# A helical minibinder against MazF: side chains for a mixed surface

How does a small helical protein hold on to a surface that is part grease and part charge? This site offers a loop of hydrophobic side chains and backbone polar groups, beside a helix where an aromatic ring lies close to an acid. A binder has to cover the nonpolar parts without stranding the polar ones.

Our target is the mRNA interferase MazF from Methanococcus maripaludis: MFDRWNIYWIDLEPVIGSEQGKKRPSIIISRTELNEILPVLNIIPITTHKNGRIIYPNETLVPIEDTGLKNESIALCHQIRTVDKSRINNKIGTITNPIIQNSILESLKFQLELDSIE

We start from this 65-residue minibinder: SILRQVFDNFSEYAGGARSPAERRLARAWARHLLRRLAEALDEGYSPENQELYDRAAPILEELLQ

Structure prediction before any mutation:
Amino acid sequence: MFDRWNIYWIDLEPVIGSEQGKKRPSIIISRTELNEILPVLNIIPITTHKNGRIIYPNETLVPIEDTGLKNESIALCHQIRTVDKSRINNKIGTITNPIIQNSILESLKFQLELDSIE
Amino acid sequence: SILRQVFDNFSEYAGGARSPAERRLARAWARHLLRRLAEALDEGYSPENQELYDRAAPILEELLQ
């Protein structure tokens, strides 16, 4: 079951250029109801946070607490991608903290300029 | 807090921005941050969020110069 906010190891290969590749932890961001019906998912790759790395507004720090991640990490909303379900490997955990969930959604809104109204 | 983290990252970036493209990103970042702070303050007063708002707004003013 590919519920929204679950984190999986996902095989991202093949890729071209600056696309995030390799097998990486990634967040299921598409709606759970659609994930049950469609053969594809939308995911956001995660990378380990390293000291000195600027965290841009289209990115969100994802903590170790209650996520299953081994290291403090960054959700890369600019690398949002459609993947076939066959790319999904082992489950790592789930983001359950609504504050972190909202921060990821705000980063995605920034990436897609969905924050410009109201 | 999340908004303090966003402010700290913005402030560091804005202090180092050099290219016209980097300045345009800094402006977008500032507007995004100020919107989030205003929304949070509308939901409930926070001395921390008010302070962050008061610090971020002049930086945007300078970036618009």

Every structure and effect here comes from a structural model, so take each as a likely but unverified prediction.

On the target, the loop runs through I54, I55, Y56 and P57, followed by a strand with E59, T60 and L61. The helix presents I99, I100, S103, E106 and F110, and D115 lies beyond it. The binder meets this surface with its first two helices. We compare each step with the current lead, initially the starting design.

## The hydrophobic contacts

We begin with I2->V/W29->Y. The binder's I2, in helix 1, rests on target I99, while W29, in helix 2, lies across target I55, Y56 and P57. The result is a poorer predicted binder, with no reliable pose. Both side chains shrink, so lost nonpolar coverage is a plausible cause, though we cannot divide the blame.

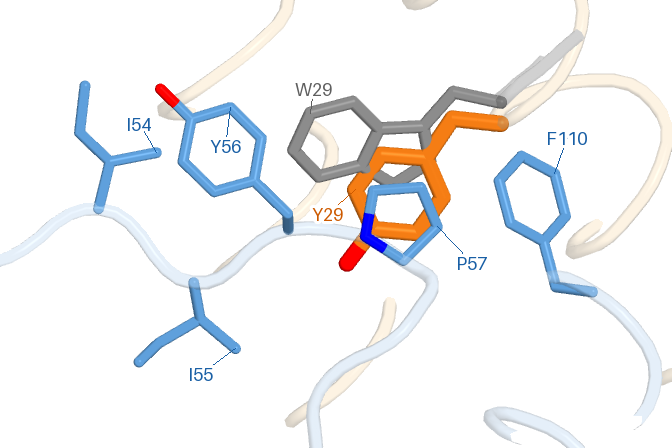
W29->Y beside target I54, I55, Y56, P57 and F110, with the old side chain gray, the new one orange and the target's residues blue. Here and below, any dashes link polar atoms that lie close in one sampled model; a bond that most other predictions lack is treated as absent in the text.

Next comes I2->H/Y13->E, replacing the isoleucine on target I99 and the helix 1 tyrosine that leans on target Y56. This pair is computed to be unfavorable, and the model cannot place the binder with confidence. Polar or charged groups probably make poor partners for those hydrophobic side chains, but neither substitution is tested alone.

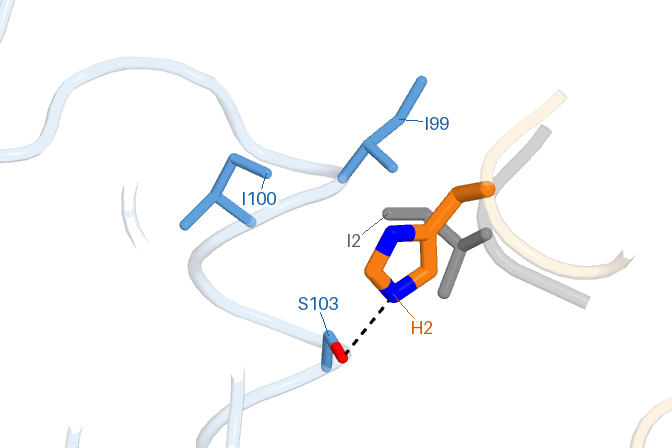
I2->H near target I99, I100 and S103.

Now take L25->Y, in helix 2, where the leucine touches target Y56 and F110. The variant is a poorer predicted binder. Without a dependable pose we can only infer why: tyrosine's hydroxyl may need more room, or a polar partner, between those rings.

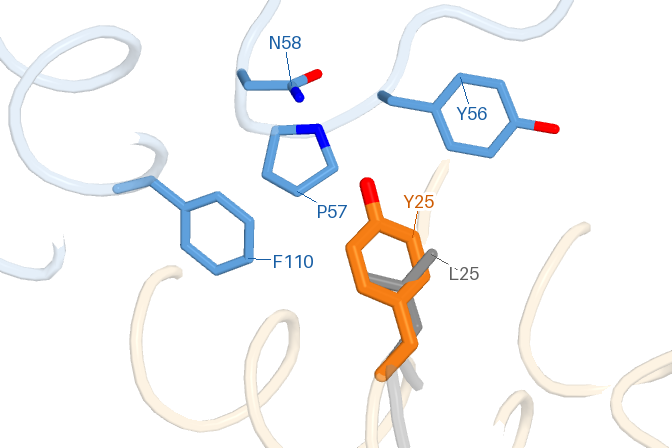
L25->Y with target Y56, P57, N58 and F110.

Y13->F/L64->K changes the tyrosine on target Y56 and a helix 3 leucine that has no lasting target contact. Predicted binding is about the same. F13 still meets Y56 and K64 stays clear, although the binder's R35 loses its hydrogen bond to the backbone of target D115. The ring at position 13 seems to work without its hydroxyl.

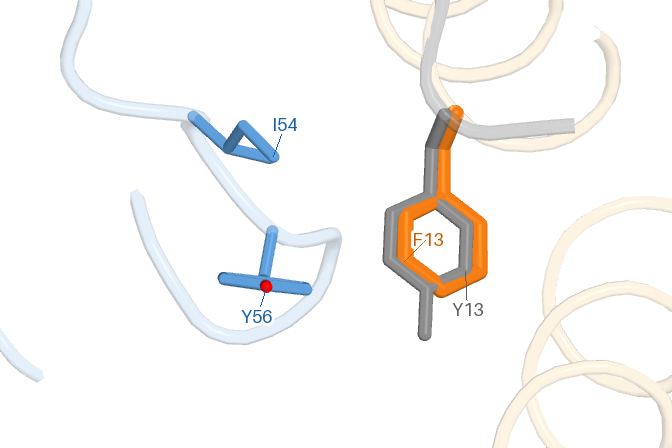
Y13->F next to target I54 and Y56.

F7->Y adds a hydroxyl to a helix 1 residue that does not engage the target. The step is computed to be neutral. Y7 makes no steady contact either, which presumably explains the indifference. Our current lead is still the starting design.

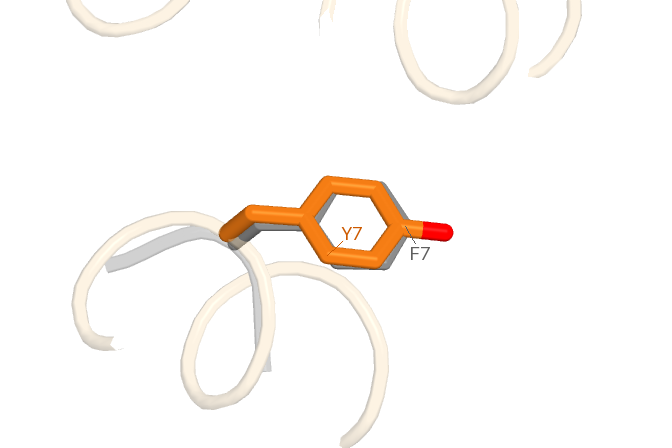
F7->Y, with no target residue near enough to draw.

## Helix 1 along the target loop

The binder's N9 sits against target I55, and N9->Q lengthens it by one carbon. The computed effect is negligible. Q9 keeps that contact and adds a hydrogen bond to the I55 backbone. Perhaps the cost of ordering a longer side chain cancels the gain.

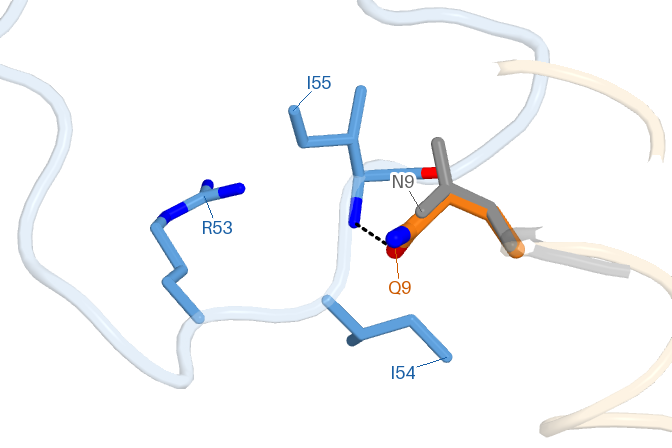
N9->Q beside target R53, I54 and I55.

N9->T puts a short, branched alcohol in place of the same asparagine on I55. This is computed to be unfavorable, and no convincing pose emerges. Threonine branches right beside the backbone, which may strain the helix or crowd the target loop.

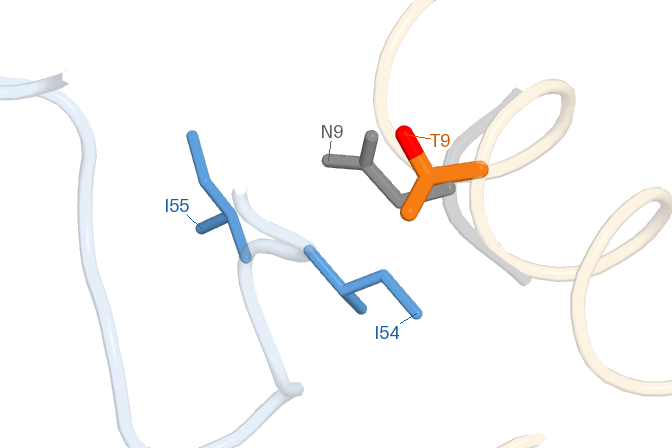
N9->T beside target I54 and I55.

N9->S replaces that asparagine on I55 with an unbranched alcohol. We get a better predicted binder, and it becomes the current lead. Yet S9 only grazes target I54 and I55, and the binder's R35 loses its bond to the D115 backbone, so the contacts do not explain the gain. A small side chain may simply let the helix settle more comfortably.

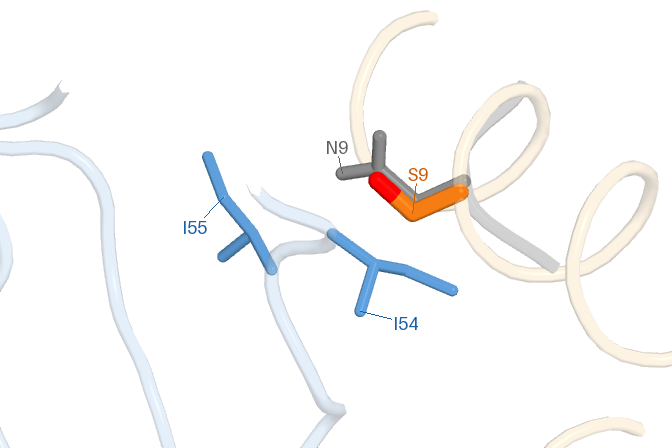
N9->S beside target I54 and I55.

## The loop and the neighboring strand

Consider V6->H/L25->F. The binder's V6, in helix 1, has no regular target contact, and L25 touches target Y56 and F110. The pair is computed to be favorable, and we carry both forward.

H6 forms a hydrogen bond to the backbone of target E59, and F25 reaches P57 as well as Y56 and F110. Elsewhere in the binder, S9 now rests on I55 and bonds to its backbone, while H32 nestles against D115. Phenylalanine plausibly supplies a broad face without the hydroxyl that may have hindered tyrosine, but the credit belongs to the pair.

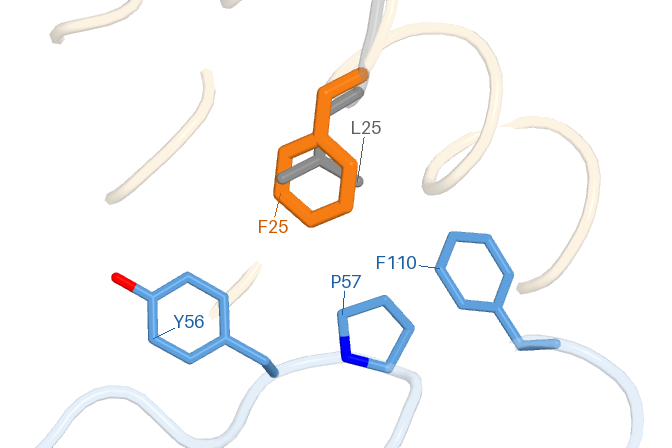
L25->F among target Y56, P57 and F110.

E12->Q removes the charge from a helix 1 residue that lies against target I54 in the current lead. Predicted binding hardly moves, so we keep the glutamate. Q12 makes the same contact, suggesting that the carbon stem matters more than the charge.

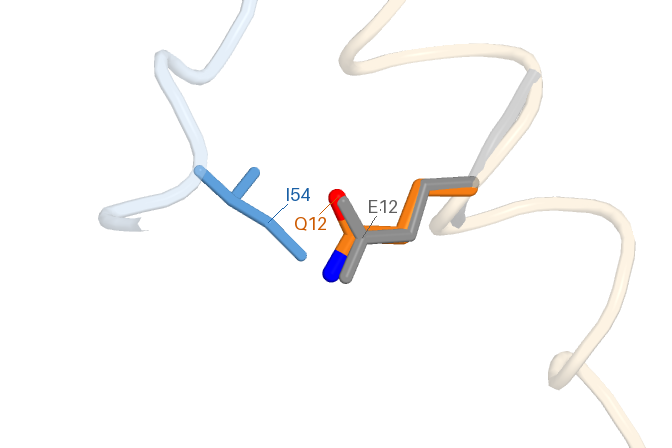
E12->Q against target I54.

With H6->L/W29->F, we replace the histidine bonded to target E59 and the tryptophan spanning I55, Y56 and P57. This design is a far poorer predicted binder. L6 merely brushes those loop residues, and its side chain cannot hydrogen bond. F29 keeps Y56 and P57 but misses I55. The binder's H32 picks up P57 and loses D115, and R35 also gives up its bond to D115. The damage appears to spread across the interface, from either substitution or both.

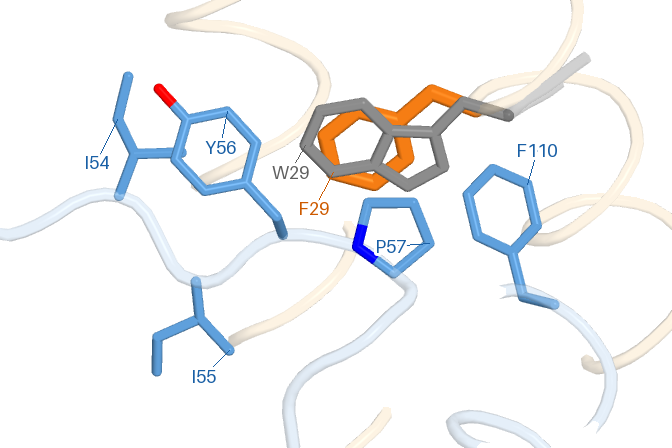
W29->F with target I54, I55, Y56, P57 and F110.

H6->F/W29->I again replaces the partner of E59 and the ring lying over the loop. It is computed to be strongly unfavorable, and the binder finds no trustworthy pose. Every replacement of W29 has fared badly, consistent with a need for its broad ring, though each came with a second substitution.

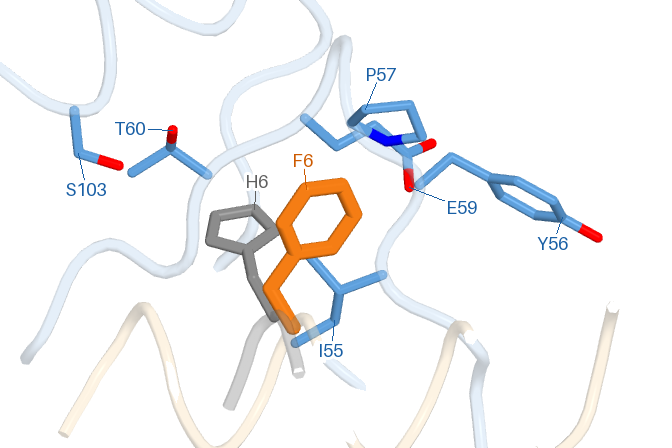
H6->F, laid onto the earlier design's pose, near target I55, Y56, P57, E59, T60 and S103.

## The rim and the aromatic patch

In Q5->I/A21->E, the binder's Q5, in helix 1, touches target L61, while A21, in helix 2, has no persistent contact. Together they give a better predicted binder, our new current lead. I5 only skims target I55 and L61, and E21 stays off the target. Isoleucine might suit those nonpolar neighbors, and glutamate might help the binder's own helix, but the contacts offer no clear explanation.

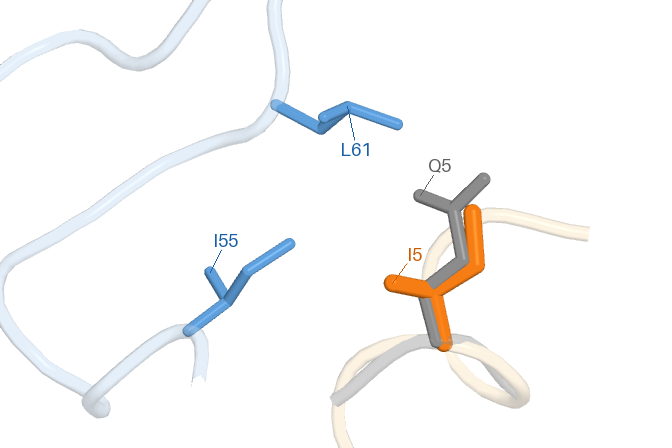
Q5->I near target I55 and L61.

Then we have H6->D/F25->L. In the current lead, H6 lightly touches target I55, Y56, E59, T60 and S103, and F25 covers Y56, P57 and F110. The combination is computed to be highly unfavorable. D6 just brushes S103, and L25 retains only F110. The binder's R35 loses its hold on D115, and R36 its hydrogen bond to S103. A smaller residue at 25 probably uncovers the loop, and an acid near target E59 may add repulsion.

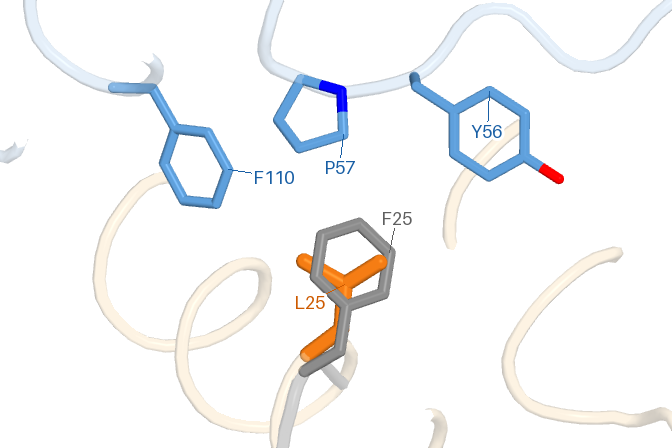
F25->L among target Y56, P57 and F110.

L64->E puts an acid in helix 3, replacing a leucine with no sustained target contact. The variant is an equally good predicted binder, and the current lead stays. E64 also keeps away from the target, as lysine did, so this position appears to have little say in the interface.

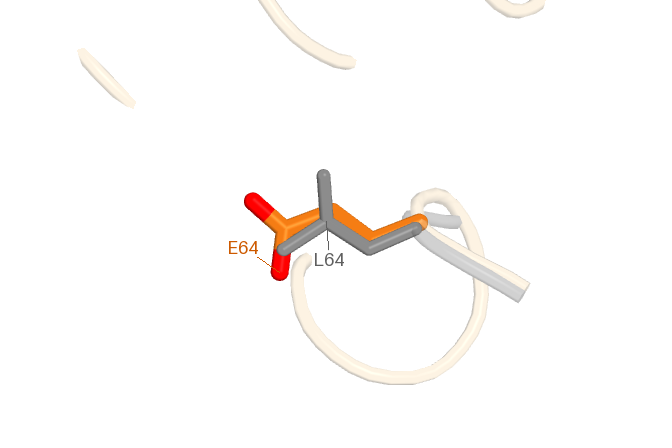
L64->E, with no target residue close enough to show.

S9->D/F25->L replaces the serine that touches target I55 and bonds to its backbone, along with the ring on Y56, P57 and F110. A much poorer predicted binder results. D9 keeps the backbone bond but shifts its packing to I54. L25 again holds only F110, and the binder's R35 loses its bond to D115. The recurring loss of loop contact casts suspicion on F25->L, although a charge among isoleucines could also be costly.

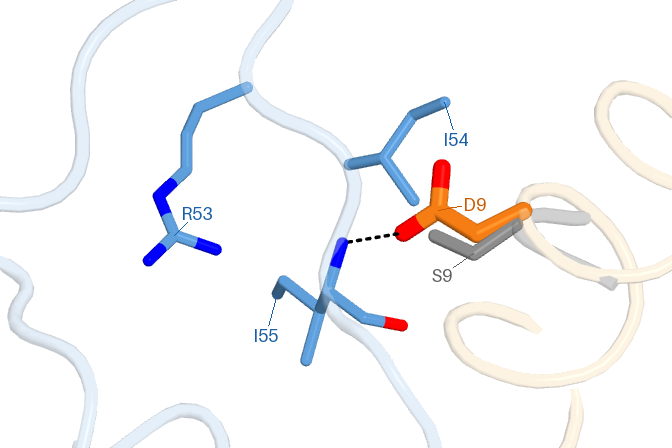
S9->D beside target R53, I54 and I55.

## What this surface asks for

The best design carries Q5->I/V6->H/N9->S/A21->E/L25->F. It is a far better predicted binder than the start, with a confidently modelled interface.

Here is its sequence: SILRIHFDSFSEYAGGARSPEERRFARAWARHLLRRLAEALDEGYSPENQELYDRAAPILEELLQ

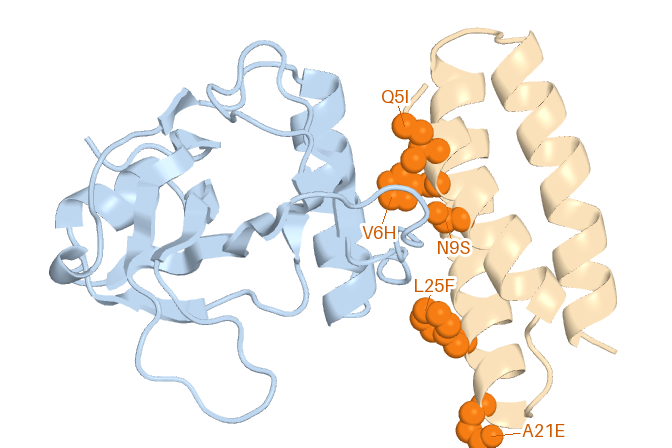
The whole final complex, with the target pale blue, the binder pale orange and the side chains that differ from the start as orange spheres.

The predictions favor an aromatic center on the binder: W29 over target I55, Y56 and P57, F25 bridging Y56, P57 and F110, and tyrosine or phenylalanine at 13 against Y56. Around it, the binder's I2 covers target I99, I100 and S103, A28 meets F110, and glutamate or glutamine at 12 rests on I54.

Along the loop, they favor serine at binder position 9, bonded to the I55 backbone. H6, I5 and E21 belong to the favored design, but each arrived with a partner, so its own worth is uncertain.

At the acidic edge, the binder's H32 bonds to D115 and touches E106 and F110. R35 forms a salt bridge with E106 and bonds to the D115 backbone, and R36 bonds to S103. These positions were never varied, nor was the binder's E39, whose charge sits close to the like charge of target E106.

The predictions argue against threonine at 9 and tyrosine at 25, each tested alone. On the weaker evidence of paired substitutions, they also discourage shrinking I2, F25 or W29, placing histidine at 2, leucine or phenylalanine at 6, and acids at 6, 9 or 13. Above all, they favor keeping the target's loop and F110 covered with broad nonpolar rings, with polar side chains where the backbone or an acid can answer them.